Fitting a nanobody to threonylcarbamoyl-AMP synthase

This site on threonylcarbamoyl-AMP synthase from Actinobacillus pleuropneumoniae poses a mixed chemical problem. Nonpolar side chains on its strands and loops lie close to lysines and arginines, so a binder has to cover greasy surface without leaving buried charges unpaired.

The target sequence: MNNLENIVEQLKRNRVVAYPTEAVFGLGCNPNNESAVRALLKLKKRPEEKGLILIAPTKELLLPYIDENKLTAAHWQIFETPSERAITWVMPAKKAVPQYLTGQFDTIAVRLCCIPAVIDLCERTGFALTSTSCNLTGQEPCRTADEVKLQFGADFPVLEAETAGKTNPSEIRDIFTQHIFRQG

The starting nanobody: QVQLQESGGGLVQPGGSLRLSCAASGFTFGDYSMYWVRQAPEKGLEWVSVISYDGDTKYYADSVKGRFTVSRDNAKNTLYLQMNSLKPEDAAQYYCAKIVEDSDYDFEYVRGQGTQVTVSS

Here is the predicted structure of the unmutated complex.
């Protein structure tokens, strides 16, 4: 079984894996499986009240989590517009989305990401991926598969592919105000 | 350290009005979008309103649209929520909040202690 096929199998078995994103590796699992998400939170020592980012190559894979009734065509135009720096959008969440994804508020952080690795994983699994930086508490995020193996162990499931080579991780924005923070 | 202090809650009859305030310190208030959220007993936190850093863009949850007005005074580092035509379902602990990036290169909300709004006849 090749590496991609193995990582897809691990995701379908509701395991936590590492995979490349735009700048750094992320840790992810099936967002629709509570035990997988809680295993990720435990690995990161991340309180569920903070929530998690969801990443996918298409809007359609993210729609199950987003309260579309609160958004206009203009919001969707903004969300779907490509940008040089990847953007994670804070969106209104559907009421049924659990707290371990949304965190303590009824919002969901989502990112469209069309790099080959994310496309391959999401197409083969049929679901979006949870995402948080691939690092243990207090350590730097991993930028290569070898760094993942060094930090998490040689047998940790990691997709052996490259990031998109971006210097900076995604920017966080609010869909309604466009910016959480005024940019100079 | 970010500090947010809500005030102005209290007991009001259905149809009444309240004005909430949020005093901010420990950050450059005028650079950040700000949020009002609320939590009724035994419920999760519900997003109520957001206002952009300069006050030009405002959005409301459908449940409060037309009754609530968010505003800010950046010279006084204060966020406001004017609540009119209050209903029993508006009874909740109200919080102001902001989003920050956390150490995992993700995000989190930072909120204050809250102020209680009670609506009863």
């Amino acid at each position: 079984m090749n590496n991609l096929e193995n990582i897809v199998e691990q995701l379908k078995r509701n395991r936590v894996v590492a995979y490349p994103t735009e700048a750094v590796f992320g840790l992810g699992c099936n967002p629709n499986n509570e035990s997988a998400v809680r295993a990720l939170l435990k690995l990161k020592k991340r309180p569920e009240e903070k929530g998690l980012i969801l990443i996918a190559p298409t809007k359609e894979l993210l729609l199950p989590y987003i309260d579309e009734n609160k958004l206009t065509a203009a919001h969707w135009q903004i969300f779907e517009t490509p940008s040089e720096r990847a953007i994670t959008w804070v969106m209104p969440a559907k009421k049924a989305v659990p707290q371990y994804l949304t965190g303590q508020f009824d919002t969901i952080a989502v990112r469209l990401c069309c790099i080959p690795a994310v496309i391959d994983l999401c197409e083969r699994t049929g679901f979006a991926l949870t995402s948080t930086s691939c690092n243990l508490t207090g350590q730097e995020p991993c930028r290569t598969a070898d760094e993942v193996k060094l930090q998490f162990g040689a047998d940790f499931p990691v997709l052996e592919a490259e990031t998109a080579g971006k210097t900076n991780p995604s920017e966080i924005r609010d869909i309604f105000t466009q910016h959480i923070f005024r940019q100079g | 350290q970010v500090q947010l202090q809500e005030s102005g809650g209290g007991l009001v009859q259905p149809g009444g009005s309240l004005r909430l305030s949020c005093a901010a310190s420990g950050f450059t208030f005028g650079d950040y979008s700000m949020y009002w959220v609320r939590q009724a007993p035994e419920k999760g936190l519900e997003w109520v309103s957001v206002i952009s850093y300069d006050g030009d863009t405002k959005y409301y949850a459908d449940s409060v649209k037309g009754r609530f007005t968010v505003s800010r005074d950046n010279a006084k580092n204060t966020l406001y929520l004017q609540m009119n035509s209050l209903k029993p379902e508006d009874a909740a602990q109200y919080y102001c909040a902001k989003i920050v990036e956390d150490s995992d290169y993700d995000f989190e909300y930072v909120r204050g202690q809250g102020t209680q709004v009670t609506v009863s006849s």

Every structure and binding verdict here comes from computation, with nothing measured. Numbering runs sequentially along each chain and follows no antibody scheme.

Initially, the binder's CDR1 and CDR2 meet the target mainly between Asp174 and Arg182. CDR3 reaches across the target's Val90 and Ile172 to Lys44, Arg46 and Lys50, while framework residues surround target Phe105. Each round alters the best design so far, called the template, and is judged against it.

Round one makes the substitution T57I in CDR2, and the predicted consequence is preserved binding. Threonine and isoleucine both only graze target Phe176 and Thr177. Exchanging a hydroxyl for hydrocarbon probably buries little at this edge of the interface. The starting design remains the template.

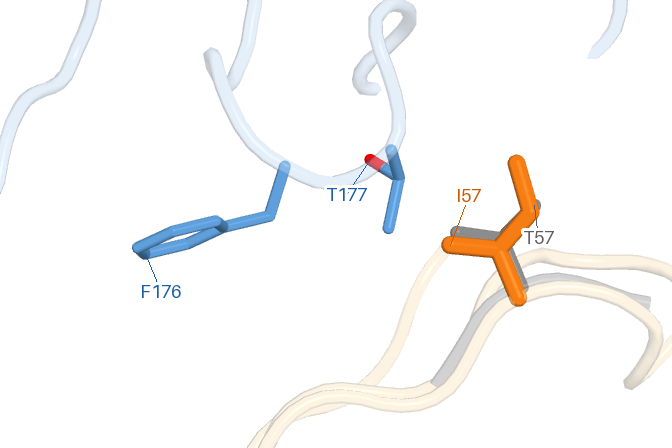
T57I beside target Phe176 and Thr177, with the old side chain in gray, the new one in orange and target residues in blue. Throughout, dashed lines are the polar contacts of just the one model drawn; some don't hold up in repeat predictions, and the text doesn't count them.

Round two pairs E101L with F107P in CDR3, and predicted binding worsens greatly. Binder Glu101 has no stable partner, but Phe107 rests against target Val90, Ala109 and Ile172 and hydrogen bonds through its backbone to Arg46. The variant cannot be placed reliably on the target, so a disturbed loop shape is only a guess at the cause. Neither substitution is kept.

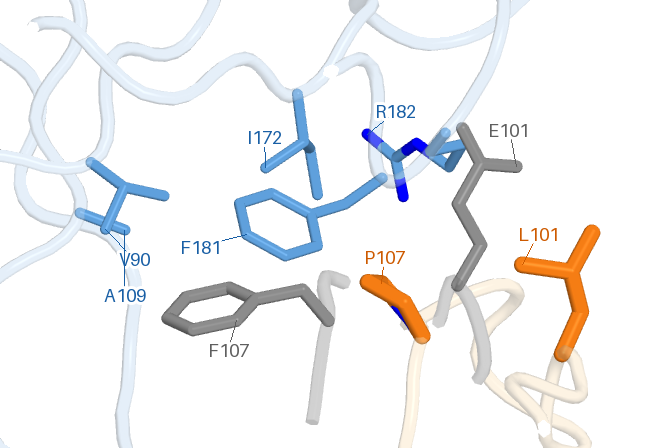
F107P and E101L with target Val90, Ala109, Ile172, Phe181 and Arg182.

Round three tests Y59A in CDR2, and the computed verdict is slightly beneficial. The tyrosine touches target His75 and Phe176 and hydrogen bonds to the histidine. Alanine retains only Phe176, while binder Thr57 settles against target Thr177. The lost bond may be worth little, as is common where water can substitute. Y59A enters the template.

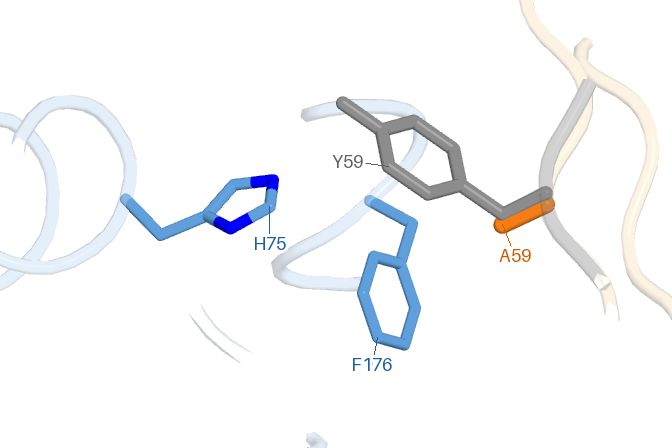
Y59A next to target His75 and Phe176.

Round four combines Y105G and Y109W in CDR3, and the complex is predicted to bind more tightly than with the template. Binder Tyr105 lies against target Pro141 and Pro169, whereas glycine hardly reaches the surface. Binder Trp109 keeps the contact with target Phe105 but lacks the tyrosine's hydrogen bonds to Gln104 and Thr107. Glycine may relax the loop, or the broader ring may cover Phe105 better, but the effects cannot be separated. Both carry forward.

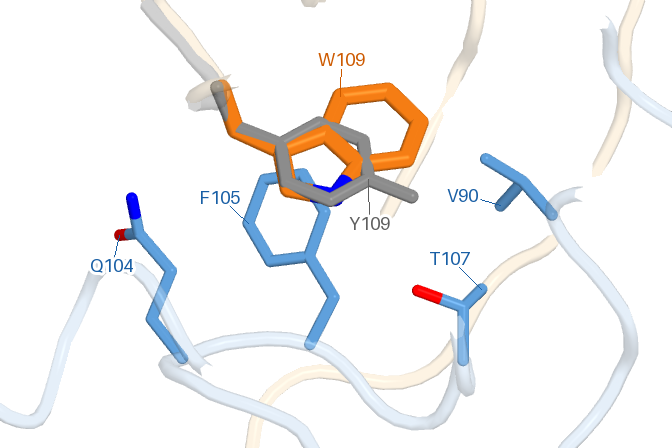
Y109W among target Val90, Gln104, Phe105 and Thr107.

Round five brings T57S and W109E, which I'd call a heavy loser for predicted binding. In the template, Thr57 touches target Thr177 and Trp109 leans on target Phe105; the variant yields no trustworthy arrangement. Glutamate is the likelier culprit, since placing a carboxylate against a phenyl ring costs hydration, although serine is not tested alone. The template stands.

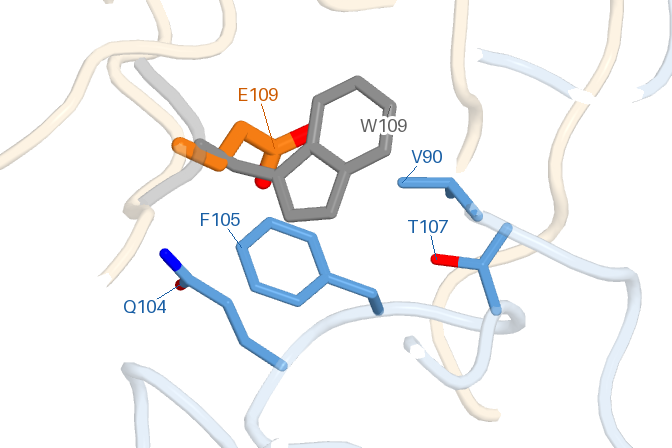
W109E with target Val90, Gln104, Phe105 and Thr107.

Round six introduces I51L and W109F, and the modelled consequence is essentially unchanged binding. Either residue at CDR2 position 51 merely brushes target Thr177. Binder Phe109 contacts target Phe105 and Val90 and makes a backbone hydrogen bond to Gln104, while CDR1 loses several polar contacts. A smaller aromatic ring seems able to do the tryptophan's job here, but the pair is not adopted.

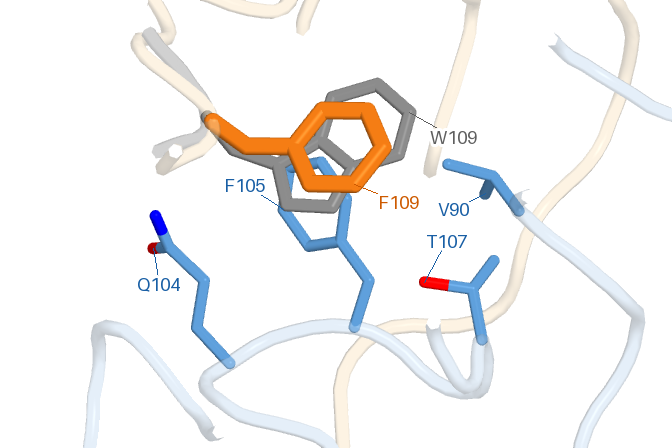
W109F near target Val90, Gln104, Phe105 and Thr107.

In round seven, binding with S33D and A59Y is predicted to worsen. Ser33 in CDR1 hydrogen bonds to target Thr177 and the His179 backbone, and pairs backbone to backbone with Ile180. Aspartate still bonds to Thr177 and His179, but the Ile180 pairing disappears, as does that between binder Asp31 and target Arg182. Binder Tyr59, like alanine, touches target Phe176. Disrupted backbone pairing is a plausible cause, though undoing Y59A may contribute. Both are discarded.

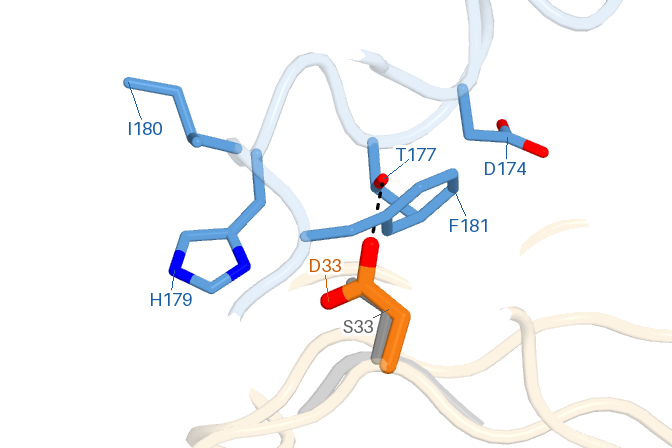
S33D with target Asp174, Thr177, His179, Ile180 and Phe181.

Round eight applies E101L and F107P to the current template, and the computed verdict is beneficial. Leucine touches target Ile172, as the glutamate now does, but brings no charge to that nonpolar spot. Proline keeps phenylalanine's contacts with target Val90 and Ile172 and adds Ile53, giving up Ala109 and the backbone bond to Arg46. Both join the template.

This same pair fares very badly in round two, so the background matters. Of the three intervening substitutions, nearby Y105G offers the simplest explanation, since a flexible glycine might let the loop accommodate a rigid proline. That remains an inference.

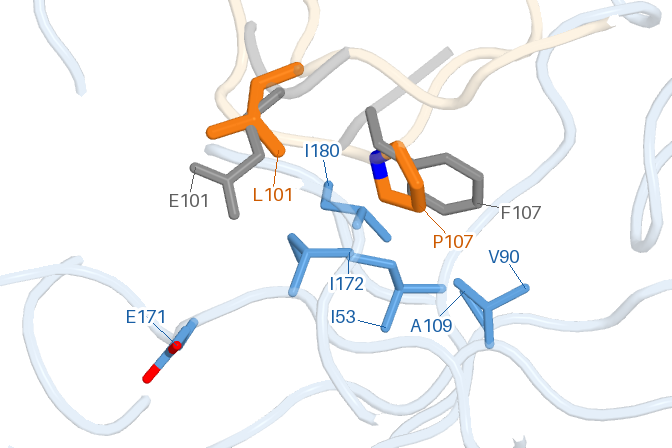
F107P and E101L among target Ile53, Val90, Ala109, Ile172 and Ile180.

Round nine makes W109L alone, and the modelled complex binds far less tightly than with the template. Binder Trp109 at this stage both covers target Phe105 and hydrogen bonds to Thr107. Leucine still touches Phe105 but loses the bond, and CDR1 loses its backbone pairing with target Ile180 and Arg182. Because phenylalanine is tolerated earlier without a Thr107 bond, the missing aromatic face probably matters more. Tryptophan stays.

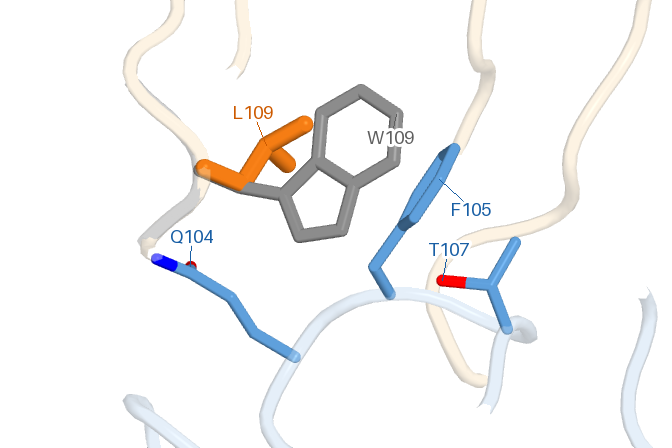
W109L beside target Gln104, Phe105 and Thr107.

Round ten tries Y53W in CDR2, which I'd call neutral for predicted binding. Both rings lie against target Arg182. Aromatic faces generally suit the flat guanidinium group of arginine, and a larger one apparently adds little. The template keeps tyrosine.

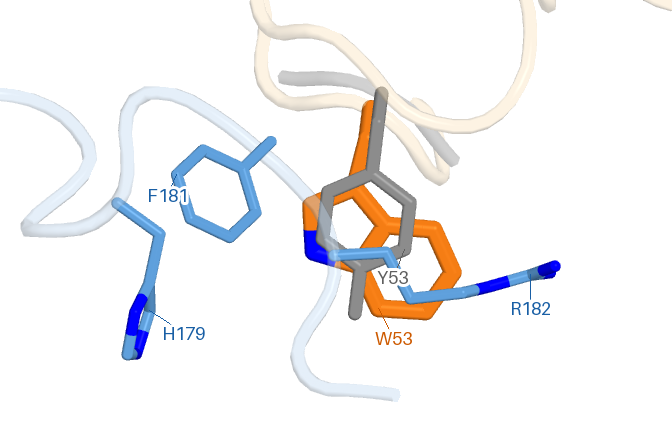
Y53W with target His179, Phe181 and Arg182.

Round eleven joins I99L and E108D in CDR3, with preserved binding as the expected consequence. Leucine covers target Val90 and Ile180 just as isoleucine does, and aspartate maintains glutamate's salt bridge to target Lys50. Each substitution conserves both chemistry and partners, which likely explains the tie despite the loss of binder Trp109's bond to target Thr107. Neither is retained.

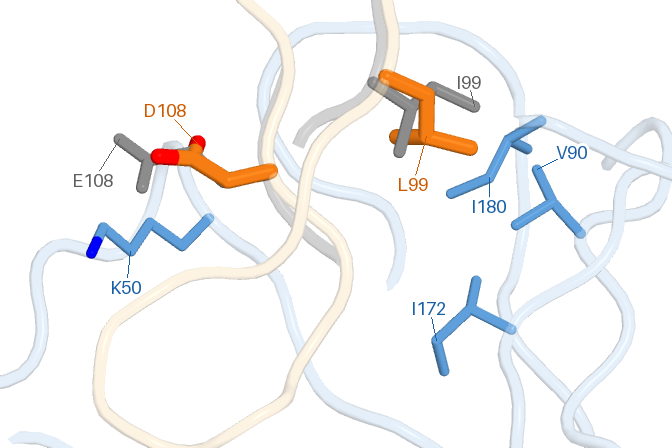
I99L and E108D with target Lys50, Val90, Ile172 and Ile180.

In round twelve, predicted binding with Y53D and T57V holds. Binder Asp53 keeps the tyrosine's contact with target Arg182 and adds a salt bridge, but binder Asp31 loses its own bridge to that arginine. One acid seems simply to replace another. Binder Val57 only skims target Phe176 and Thr177, loosening threonine's contact with the latter. The template is unchanged.

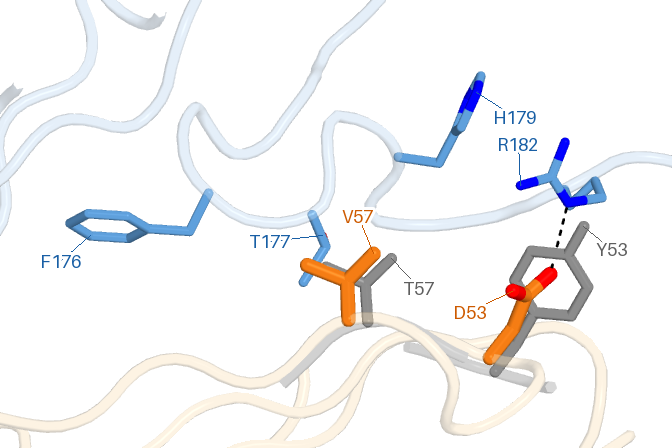
Y53D and T57V near target Phe176, Thr177, His179 and Arg182.

Round thirteen tests A59N, and the computed verdict is inconsequential. Asparagine touches target Phe176 as alanine does, and its amide finds no hydrogen bond across the interface. Together with the tyrosine result, this suggests that extra size at binder position 59 earns nothing. Alanine remains.

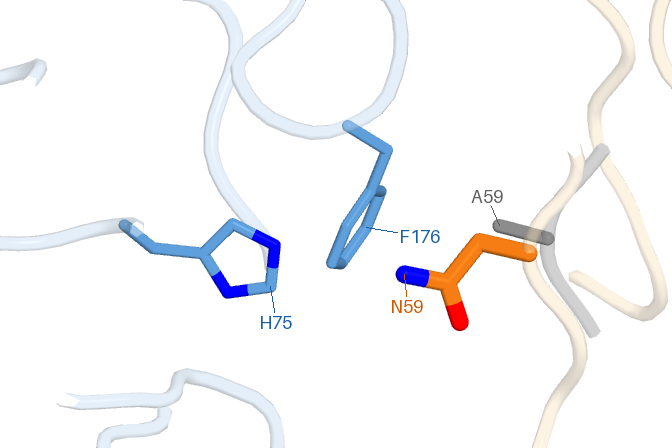
A59N beside target His75 and Phe176.

Round fourteen combines T57F and E108D, and the complex is predicted to be much weaker than with the template. Binder Asp108 keeps the salt bridge to target Lys50. Phenylalanine trades threonine's contact with target Thr177 for His75 and Phe176, the nanobody shifts, and its Asp31 lets go of target Arg182. Since E108D is tolerated alongside I99L, suspicion falls on the bulky ring, which may lever the binder out of position. The pair is dropped.

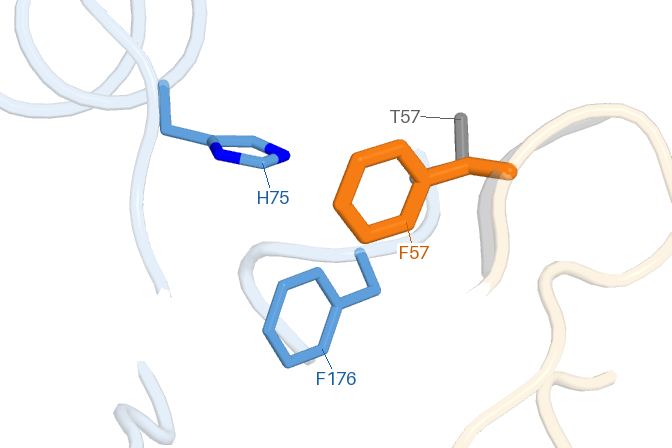
T57F near target His75 and Phe176, with the old binder superimposed on the new pose.

Round fifteen makes T57Q, and I'd call it neutral for modelled binding. Glutamine rests on target Thr177 as threonine does. Its flexible side chain can presumably bend to fit where a rigid ring might not. The template keeps threonine.

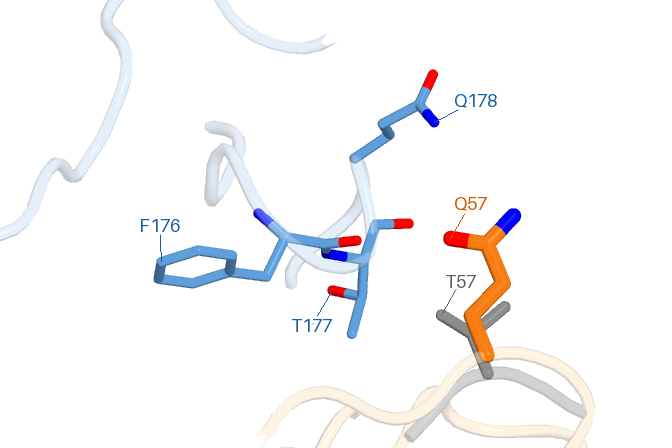
T57Q with target Phe176, Thr177 and Gln178.

The best design overall is the template from round eight, carrying Y59A, E101L, Y105G, F107P and Y109W. It is predicted to bind far better than the start, with moderate confidence in the modelled interface.

Its sequence: QVQLQESGGGLVQPGGSLRLSCAASGFTFGDYSMYWVRQAPEKGLEWVSVISYDGDTKAYADSVKGRFTVSRDNAKNTLYLQMNSLKPEDAAQYYCAKIVLDSDGDPEWVRGQGTQVTVSS

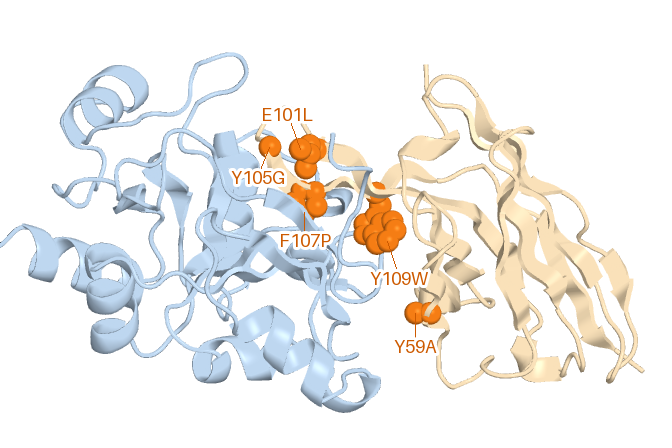
The whole final complex, with the target in pale blue, the binder in pale orange and side chains that differ from the start as orange spheres.

For this target, the predictions favor an aromatic residue at binder position 109 against target Phe105, and nonpolar residues at 99, 101 and 107 over target Ile53, Val90, Ile172 and Ile180. The binder's Leu101 and Pro107 are favored as a pair in the background containing Ala59, Gly105 and Trp109, but not in the starting one. Acids at binder positions 102, 104, 106 and 108 answer target Lys44, Arg46 and Lys50, although only 108 is varied, and only to another acid.

The predictions also favor keeping binder Asp31 and a small Ser33 paired with the backbone of target Arg182 and Ile180, and slightly prefer alanine to tyrosine at 59. Binder position 53 accepts a ring or an acid, and 57 accepts modest or flexible side chains. The choices to avoid are leucine at 109 and, on the less certain evidence of paired substitutions, an acid at 109 or 33 and a bulky ring at 57.